# Supplementary Note: Substitutions at a Nanobody Interface with a Streptomyces DUF3140 Domain-Containing Protein

## The starting complex

The target was a DUF3140 domain-containing protein from Streptomyces, possibly one domain of it. The binder was a nanobody of 120 residues, numbered sequentially along the chain. All structures and outcomes here were computed, not measured, and whether any design really binds is unknown.

Target sequence: MSGIDAGELDTLWAEFRGVVNMTSHELSAWLRTAGGDPGRTHGRGVLAILRKRRIDLTAEDVRLMREVLATVRSATATGGAGAGVGERRYRLMSLGHDPLR

Starting nanobody: QVQLQESGGGLVQPGGSLRLSCAASGSSISTLTVGWYRQDPGKGRELVALIFTSGRTYYAGSVKGRFTISRDNAKNTVYLEMSSLKPEDTAVYYCNAILIRSPDDATSFWGQGTQVTVSS

The predicted pose of the binder on its target:
């Protein structure tokens, strides 16, 4: 447990489920079409977390949820206009977040 | 097994329009995630548009605003409506369908391809 208590985990879980706005079916299909390495983008790890109960989350799951949140928040804070918008969307969708929803 | 039959390709002038069709058999299109890809000679296939089973869509930046993917469950067919066509859109277009039975059990099916040529 990466120094997380039950209240912190509840908050993390709620925030994670809020930013992962693709269904597990959509994410599974996307990872098949993305052409990239799903493991490289952590997408299979996100998919695995989505199938777990909160009580079954591991320390590695907590680390991945925090990384996903940080990545999504960083991408949102820098804005989306310009030449990299499509590539940014591709990367975020591979984590289960579609910024155009 | 799911089989996909593409149609609707052809020769068109710049600024013109085409509608590609991808008719499915062996499974209901409503249970498939369907995409259109295109391929230039000597290059890999590029994902152009995707429609999820939920009806949500994705478009590559190069075609956004000009192409529309849609699904007609009654005809078991997915369409790609292409407008404002440019010479850069010239390619063989392929339909792809993904059947997901479980997160660990998914199968991909491809059509034969249909040629789109945009030329004066």
């Amino acid at each position: 447990m990466s120094g997380i208590d039950a209240g912190e985990l509840d908050t993390l879980w709620a925030e994670f489920r809020g930013v992962v706005n693709m269904t597990s079916h959509e994410l599974s299909a996307w990872l098949r079409t993305a052409g990239g390495d799903p493991g490289r983008t952590h997408g299979r790890g996100v998919l695995a977390i989505l199938r777990k109960r909160r009580i079954d989350l591991t320390a590695e799951d907590v680390r991945l949820m925090r990384e996903v949140l940080a990545t999504v928040r960083s991408a949102t804070a820098t804005g989306g206009a310009g030449a990299g918008v499509g590539e940014r969307r591709y990367r975020l969708m591979s984590l289960g977040h579609d910024p155009l929803r | 097994q799911v089989q996909l039959q593409e149609s609707g390709g052809g020769l068109v002038q710049p600024g013109g329009s085409l509608r590609l069709s991808c008719a499915a058999s062996g499974s209901s299109i409503s249970t498939l995630t369907v995409g259109w890809y295109r391929q230039d000679p000597g290059k890999g296939r590029e994902l152009v548009a995707l429609i999820f089973t939920s009806g949500r869509t994705y478009y590559a930046g190069s075609v956004k605003g000009r192409f529309t993917i849609s699904r007609d469950n009654a005809k078991n067919t997915v369409y790609l409506e292409m407008s404002s066509l440019k010479p850069e859109d010239t390619a063989v277009y392929y339909c792809n369908a993904i059947l997901i039975r479980s997160p660990d059990d998914a199968t991909s099916f491809w059509g034969q391809g249909t040629q789109v040529t945009v030329s004066s």

In the starting model, the nanobody lay mainly against helical target residues. From CDR2, Phe52 packed on target Glu26, Ala29, Trp30 and Met93, Leu50 on target Trp30 and Thr33, and Tyr58 on target Trp30, Arg89 and Met93. Ser54 hydrogen-bonded to target Glu26, while Arg56 lay against target Arg101 despite their like charges. From CDR3, Ile100 met target His25, Ser28 and Ala29, Ile98 and Ala106 met target Arg32, and Pro103 met target Arg51. Framework Leu47 and CDR1 Thr33 completed the contact, on target Trp30 and Ala29 respectively.

Each trial below altered the template, meaning the best design so far.

## CDR2 Phe52 and the CDR3 tip

Trial 1 combined F52L + I100Q. Phe52 packed on target Glu26, Ala29, Trp30 and Met93, and Ile100 on target His25, Ser28 and Ala29. Applied to this binder, the pair was predicted to be strongly detrimental to binding, and the template stood. No reliable placement emerged for either new side chain. A likely reason is that polar Gln100 suited target Ala29 less well than greasy Ile100.

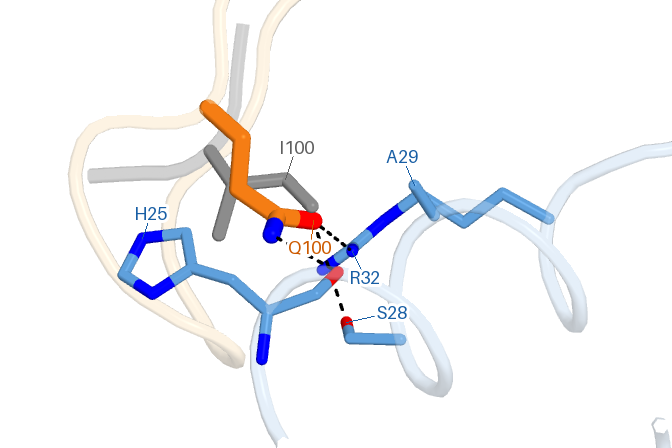
Close-up of I100Q near target His25, Ser28, Ala29 and Arg32, with the old side chain in gray, the new one in orange and the target's residues in blue. These views use one predicted model apiece and draw its polar contacts as dashes; the description keeps to bonds found in a majority of the models.

Trial 2 combined F52H + S54N, changing the same Phe52 and the Ser54 that hydrogen-bonded to target Glu26. The pair was flagged as probably looser than the template, by prediction, and was not kept. The nanobody settled in a different pose, with His52 on target Asp10 and Asn54 without a lasting contact. The more polar His52 probably replaced Phe52 poorly beside target Trp30 and Met93.

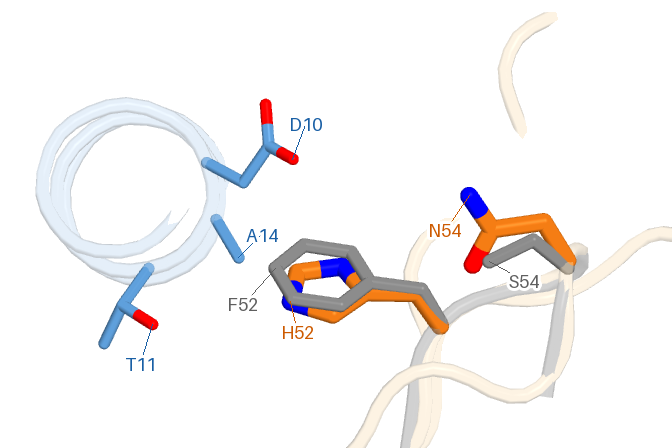
Close-up of F52H + S54N near target Asp10, Thr11 and Ala14, with the old binder laid onto the new pose.

## CDR2 residue 58 and the CDR3 flank

Trial 3 combined Y58W + A106V. Tyr58 packed on target Trp30, Arg89 and Met93, and Ala106 on target Arg32. Predicted affinity showed an improvement over the template, and the double variant replaced it. Trp58 added target Tyr90 to its contacts, and Val106 added a backbone hydrogen bond to target Arg32. Elsewhere, Leu47 reached target Thr33, Ile98 reached target Ala29, and the backbone of Thr57 hydrogen-bonded to target Arg89. Larger nonpolar surfaces at both positions may have helped, though their shares cannot be separated.

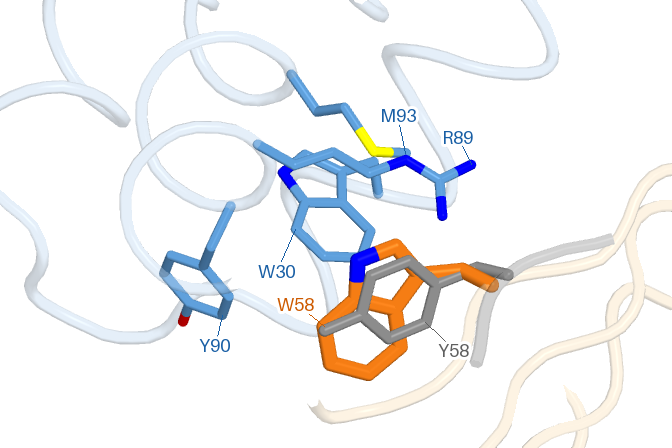
Close-up of Y58W near target Trp30, Arg89, Tyr90 and Met93.

Trial 4 combined R56K + P103W. In the new template, Arg56 formed salt bridges with target Glu26 and Asp98 and packed on target Arg101, while Pro103 packed on target Arg51. Applied to this binder, the pair was predicted to be strongly detrimental to binding, so the template remained. Lys56 kept only its contact with like-charged Arg101 of the target, and Trp103 still packed on target Arg51. The lost salt bridges may have contributed, but the pairing leaves the cause open.

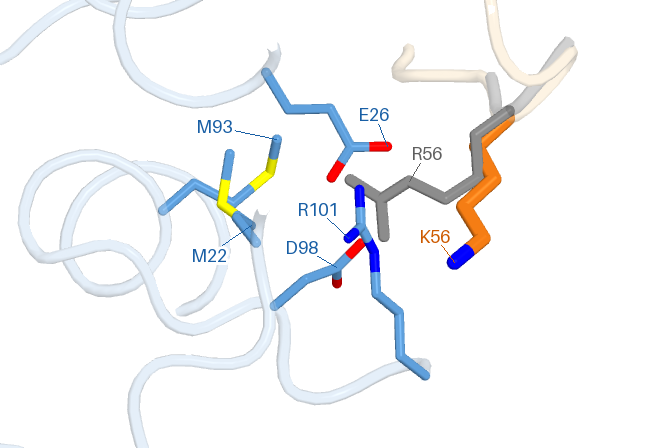
Close-up of R56K near target Met22, Glu26, Met93, Asp98 and Arg101.

Trial 5 combined T53Q + W58L. Thr53 packed on target His25, and Trp58 on target Trp30, Arg89, Tyr90 and Met93. The pair was flagged as probably tighter than the template, by prediction, and was carried forward. Gln53 and Leu58 kept the contacts of the residues they replaced. Contacts from Leu47 to target Thr33, from Arg56 to target Asp98 and from the Thr57 backbone to target Arg89 disappeared, so the contacts do not explain the gain.

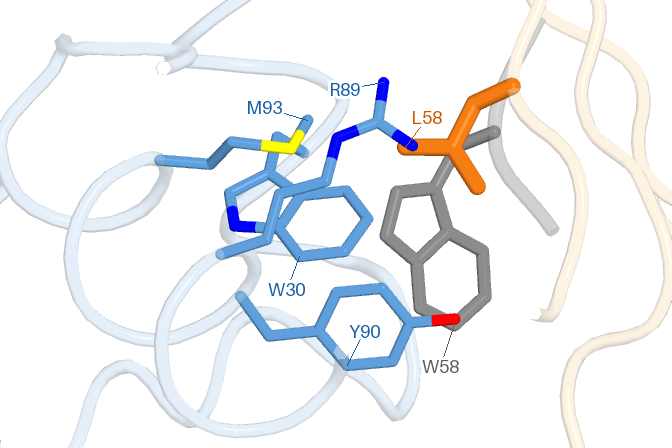
Close-up of W58L near target Trp30, Arg89, Tyr90 and Met93.

## CDR2 polar residues and the CDR3 loop

Trial 6 combined S54K + I100Q. Ser54 hydrogen-bonded to target Glu26, and Ile100 packed on target His25, Ser28 and Ala29. Predicted affinity showed a steep decline from the template, which was retained. Lys54 found no lasting contact. Gln100 stayed on target His25 and hydrogen-bonded to target Ser28, but left target Ala29. Arg56 regained its salt bridge with target Asp98, while Leu58 lost target Trp30. Swapping a greasy side chain for a polar one at position 100 probably cost more than the new hydrogen bond returned.

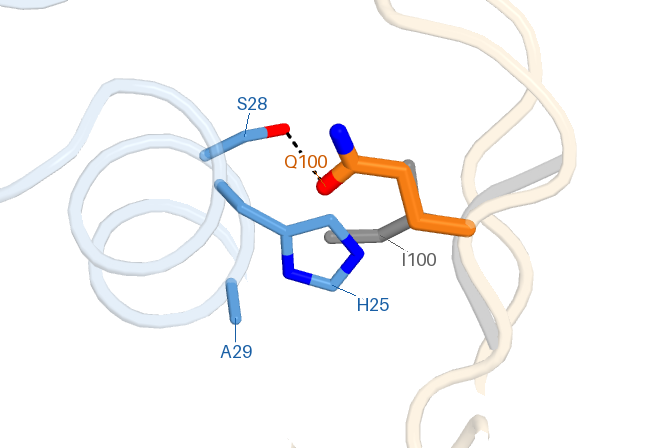
Close-up of I100Q near target His25, Ser28 and Ala29.

Trial 7 combined Q53L + V106Y. Gln53 packed on target His25, and Val106 on target Arg32. Applied to this binder, the pair was predicted to be detrimental to binding, and the template was unchanged. Leu53 and Tyr106 touched the same target residues as before. Arg56 again bridged to target Asp98, but Ile98 no longer met target Ala29. These modest shifts do not clearly account for the result.

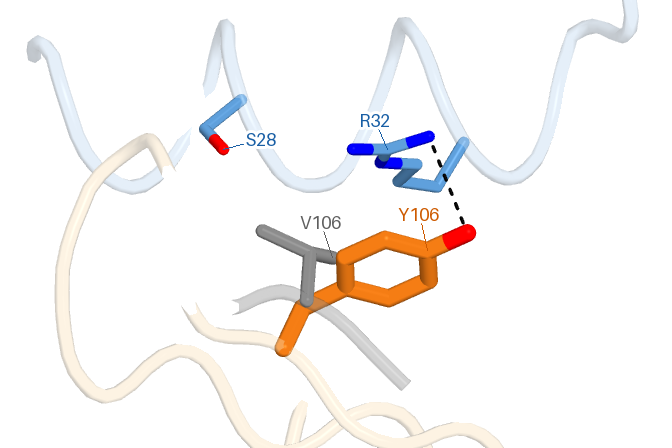
Close-up of V106Y near target Ser28 and Arg32.

Trial 8 combined L50N + R56K. Leu50 packed on target Trp30 and Thr33, while Arg56 formed a salt bridge with target Glu26 and lay against target Arg101. The pair was flagged as probably much looser than the template, by prediction, and was set aside. Neither new residue could be placed with confidence. Polar Asn50 was probably a poor substitute for Leu50 against aromatic Trp30 of the target.

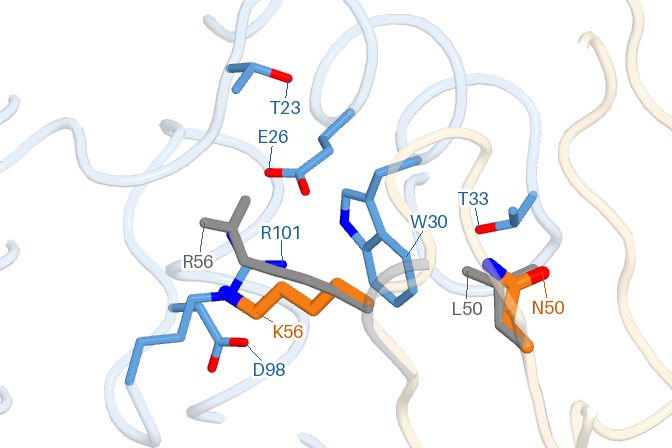
Close-up of R56K + L50N near target Thr23, Glu26, Trp30, Thr33, Asp98 and Arg101, with the variant laid onto the earlier design's pose.

Trial 9 combined T57D + S108Q. Thr57 had no lasting target contact, and Ser108 only grazed target Arg32. Predicted affinity showed no real departure from the template, which stayed in place. Asp57 came lightly against target Arg89, and the Gln108 side chain hydrogen-bonded to the backbone of target Arg32. These small polar additions apparently changed little overall.

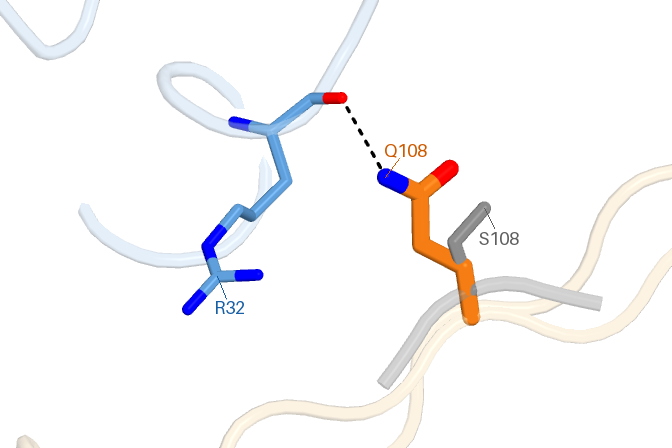
Close-up of S108Q near target Arg32.

## CDR3 aliphatics, Phe52 and residue 56

Trial 10 combined I98L + I100K. Ile98 packed on target Ala29 and Arg32, and Ile100 on target His25, Ser28 and Ala29. Applied to this binder, the pair was predicted to be strongly detrimental to binding, and the template held. Neither new side chain had a trustworthy position. Charged Lys100 probably fitted badly where an aliphatic residue had met target Ala29.

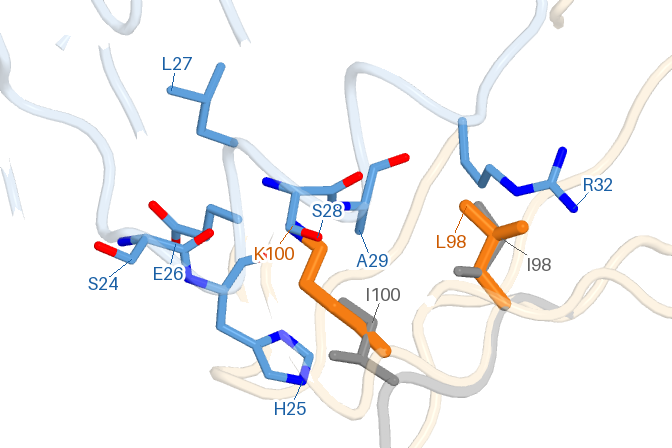
Close-up of I98L + I100K near target Ser24, His25, Glu26, Leu27, Ser28, Ala29 and Arg32, with the variant laid onto the earlier design's pose.

Trial 11 combined F52Y + R56N. Phe52 packed on target Glu26, Ala29, Trp30 and Met93, while Arg56 bridged to target Glu26 and packed on target Arg101. The pair was flagged as probably looser than the template, by prediction, and was not adopted. Tyr52 kept target Glu26 and Ala29 but lost Trp30 and Met93. Asn56 hydrogen-bonded to target Glu26 and still met target Arg101, while Leu50 left target Trp30. Reduced nonpolar contact with target Trp30 and Met93 is the likeliest reason.

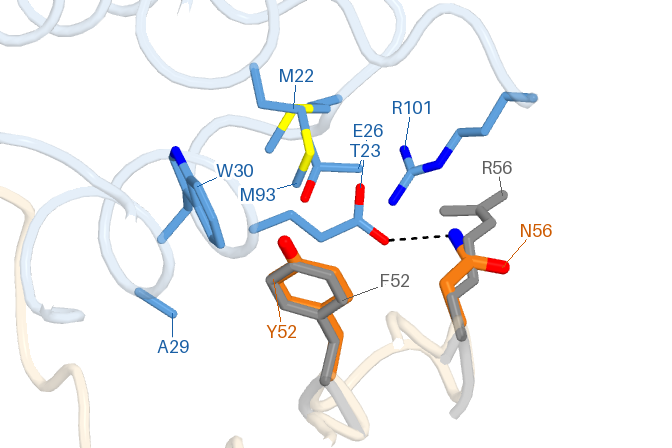
Close-up of F52Y + R56N near target Met22, Thr23, Glu26, Ala29, Trp30, Met93 and Arg101.

Trial 12 combined R56K + I100V, changing the same Arg56 and the Ile100 that packed on target His25, Ser28 and Ala29. Predicted affinity showed an improvement over the template, and the variant took its place. Lys56 lost the salt bridge to target Glu26 but stayed on target Arg101, and Val100 kept every contact of Ile100. Asp104 gained salt bridges with target Arg44 and Arg51, and Ser108 now packed on target Arg32. The new pairings of opposite charge may have outweighed the lost one, though neither substitution can be credited alone.

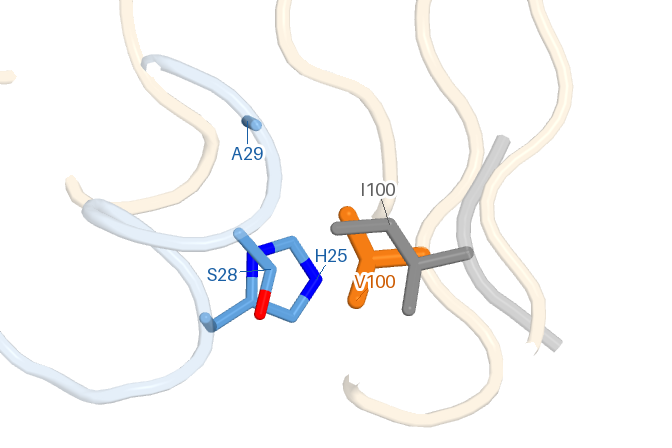
Close-up of I100V near target His25, Ser28 and Ala29.

Trial 13 combined F52L + K56Q. Phe52 now packed on target Glu26, Trp30 and Met93, and Lys56 on target Arg101. Applied to this binder, the pair was predicted to be strongly detrimental to binding, and the template persisted. The pose shifted, leaving Leu52 with faint contact to target Glu26 and Arg101, and Gln56 with little more than a touch on Arg101. Loss of the aromatic ring beside target Trp30 and Met93 probably mattered.

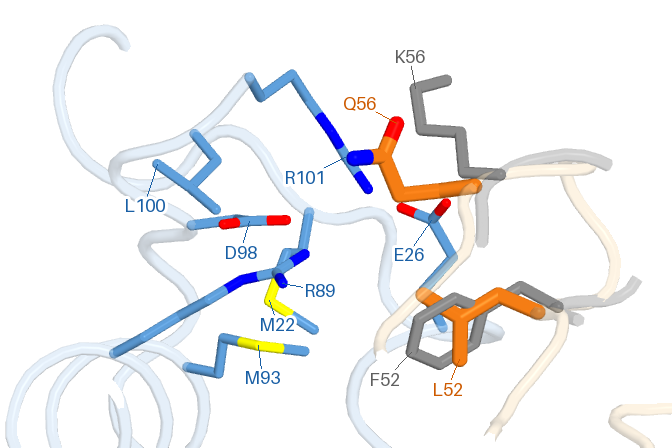
Close-up of F52L + K56Q near target Met22, Glu26, Arg89, Met93, Asp98, Leu100 and Arg101.

## Residues 58 and 106, and the CDR1 contacts

Trial 14 combined L58N + V106R. Leu58 packed on target Trp30, Arg89, Tyr90 and Met93, and Val106 on target Arg32. The pair was flagged as probably much looser than the template, by prediction, and was dropped. The nanobody moved to another pose, where Asn58 just grazed target Ala14. Arg106 packed on target Glu8 and Leu12 and bridged to target Glu15, but lay near like-charged target Arg66 and Arg73. Polar Asn58 was probably unsuited to the nonpolar surroundings Leu58 had occupied.

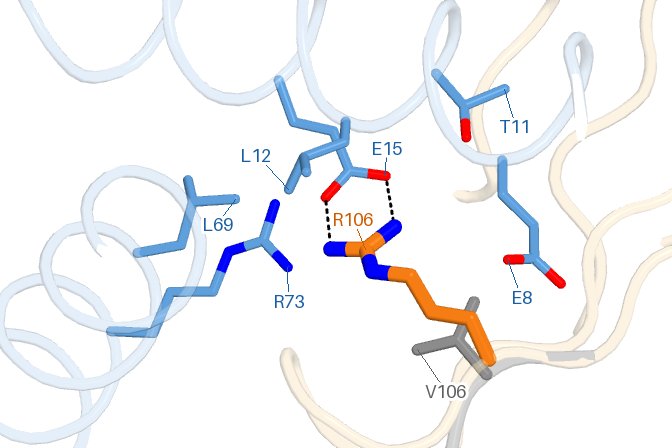
Close-up of V106R near target Glu8, Thr11, Leu12, Glu15, Leu69 and Arg73, with the old binder laid onto the new pose.

Trial 15 combined T31S + V100A. Thr31 lightly touched target His25, and Val100 packed on target His25, Ser28 and Ala29. Predicted affinity showed a decline from the template, which was kept. Ser31 made the same light touch. Ala100 stayed on target His25 and gained a backbone hydrogen bond to it, but lost target Ser28 and Ala29. The smaller side chain probably filled this site less well.

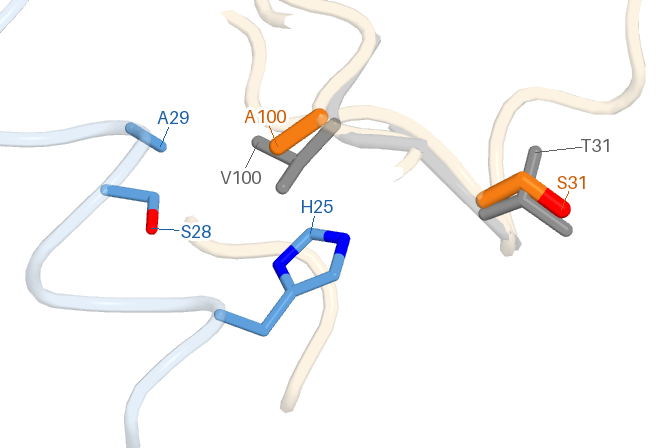
Close-up of V100A + T31S near target His25, Ser28 and Ala29.

Trial 16 combined T33Y + L50N. Binder Thr33 packed on target Ala29, and Leu50 on target Trp30. Applied to this binder, the pair was predicted to be strongly detrimental to binding, and the template was retained. Neither new residue settled into a dependable position. Replacing greasy Leu50 with polar Asn beside target Trp30 is a plausible reason, although bulky Tyr33 may also have contributed.

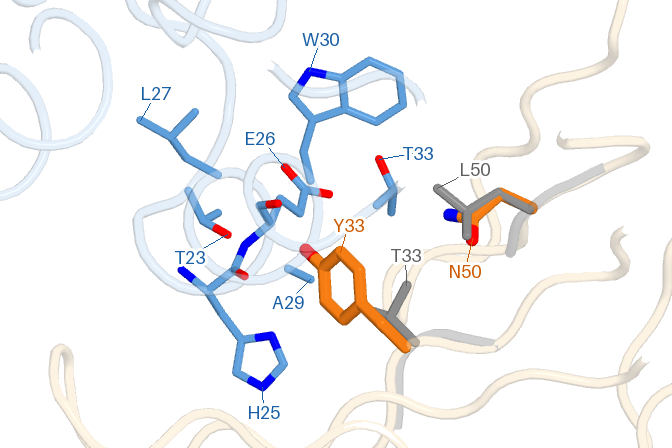
Close-up of T33Y + L50N near target Thr23, His25, Glu26, Leu27, Ala29, Trp30 and Thr33, with the variant laid onto the earlier design's pose.

## The final complex and what this target wants

The best design overall was the template set in trial 12. It differed from the start by T53Q + R56K + Y58L + I100V + A106V and was predicted to bind far better, with a confidently modelled interface.

Final nanobody: QVQLQESGGGLVQPGGSLRLSCAASGSSISTLTVGWYRQDPGKGRELVALIFQSGKTLYAGSVKGRFTISRDNAKNTVYLEMSSLKPEDTAVYYCNAILVRSPDDVTSFWGQGTQVTVSS

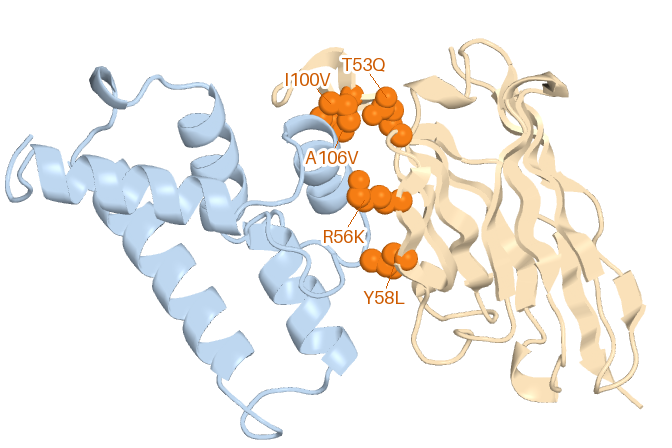
The whole final complex, with the target in pale blue, the binder in pale orange and the side chains that differ from the start as orange spheres.

The predictions favor a nonpolar core from CDR2 against target Trp30 and Met93. Phe52 appears central: Leu, His and Tyr all fell in weaker pairs. Leu50 also seems valuable, since both pairs containing Asn there fared much worse. Position 58 accepted Trp and then Leu in improving pairs, so it seems to want nonpolar bulk rather than an aromatic ring specifically; Asn appeared in a much weaker pair.

In CDR3, position 100 favors a branched aliphatic residue, Ile or Val, against target His25, Ser28 and Ala29. Pairs with Gln or Lys there fell sharply, and one with Ala fell less far. Val106 suits target Arg32, while Tyr and Arg at that position came in weaker pairs. Asp104 offers a charge opposite to target Arg44 and Arg51, though it was never varied.

Polar positions call for more caution. Ser54 is worth keeping for its hydrogen bond to target Glu26, which both Asn and Lys lost. Lys56 appeared in both losing and improving pairs, so its value seems to depend on context, and a salt bridge to target Glu26 is not indispensable. Because substitutions always came in pairs, these preferences remain provisional. The predictions favor avoiding polar or charged replacements at positions 50, 58 and 100, and any of the tested replacements for Phe52.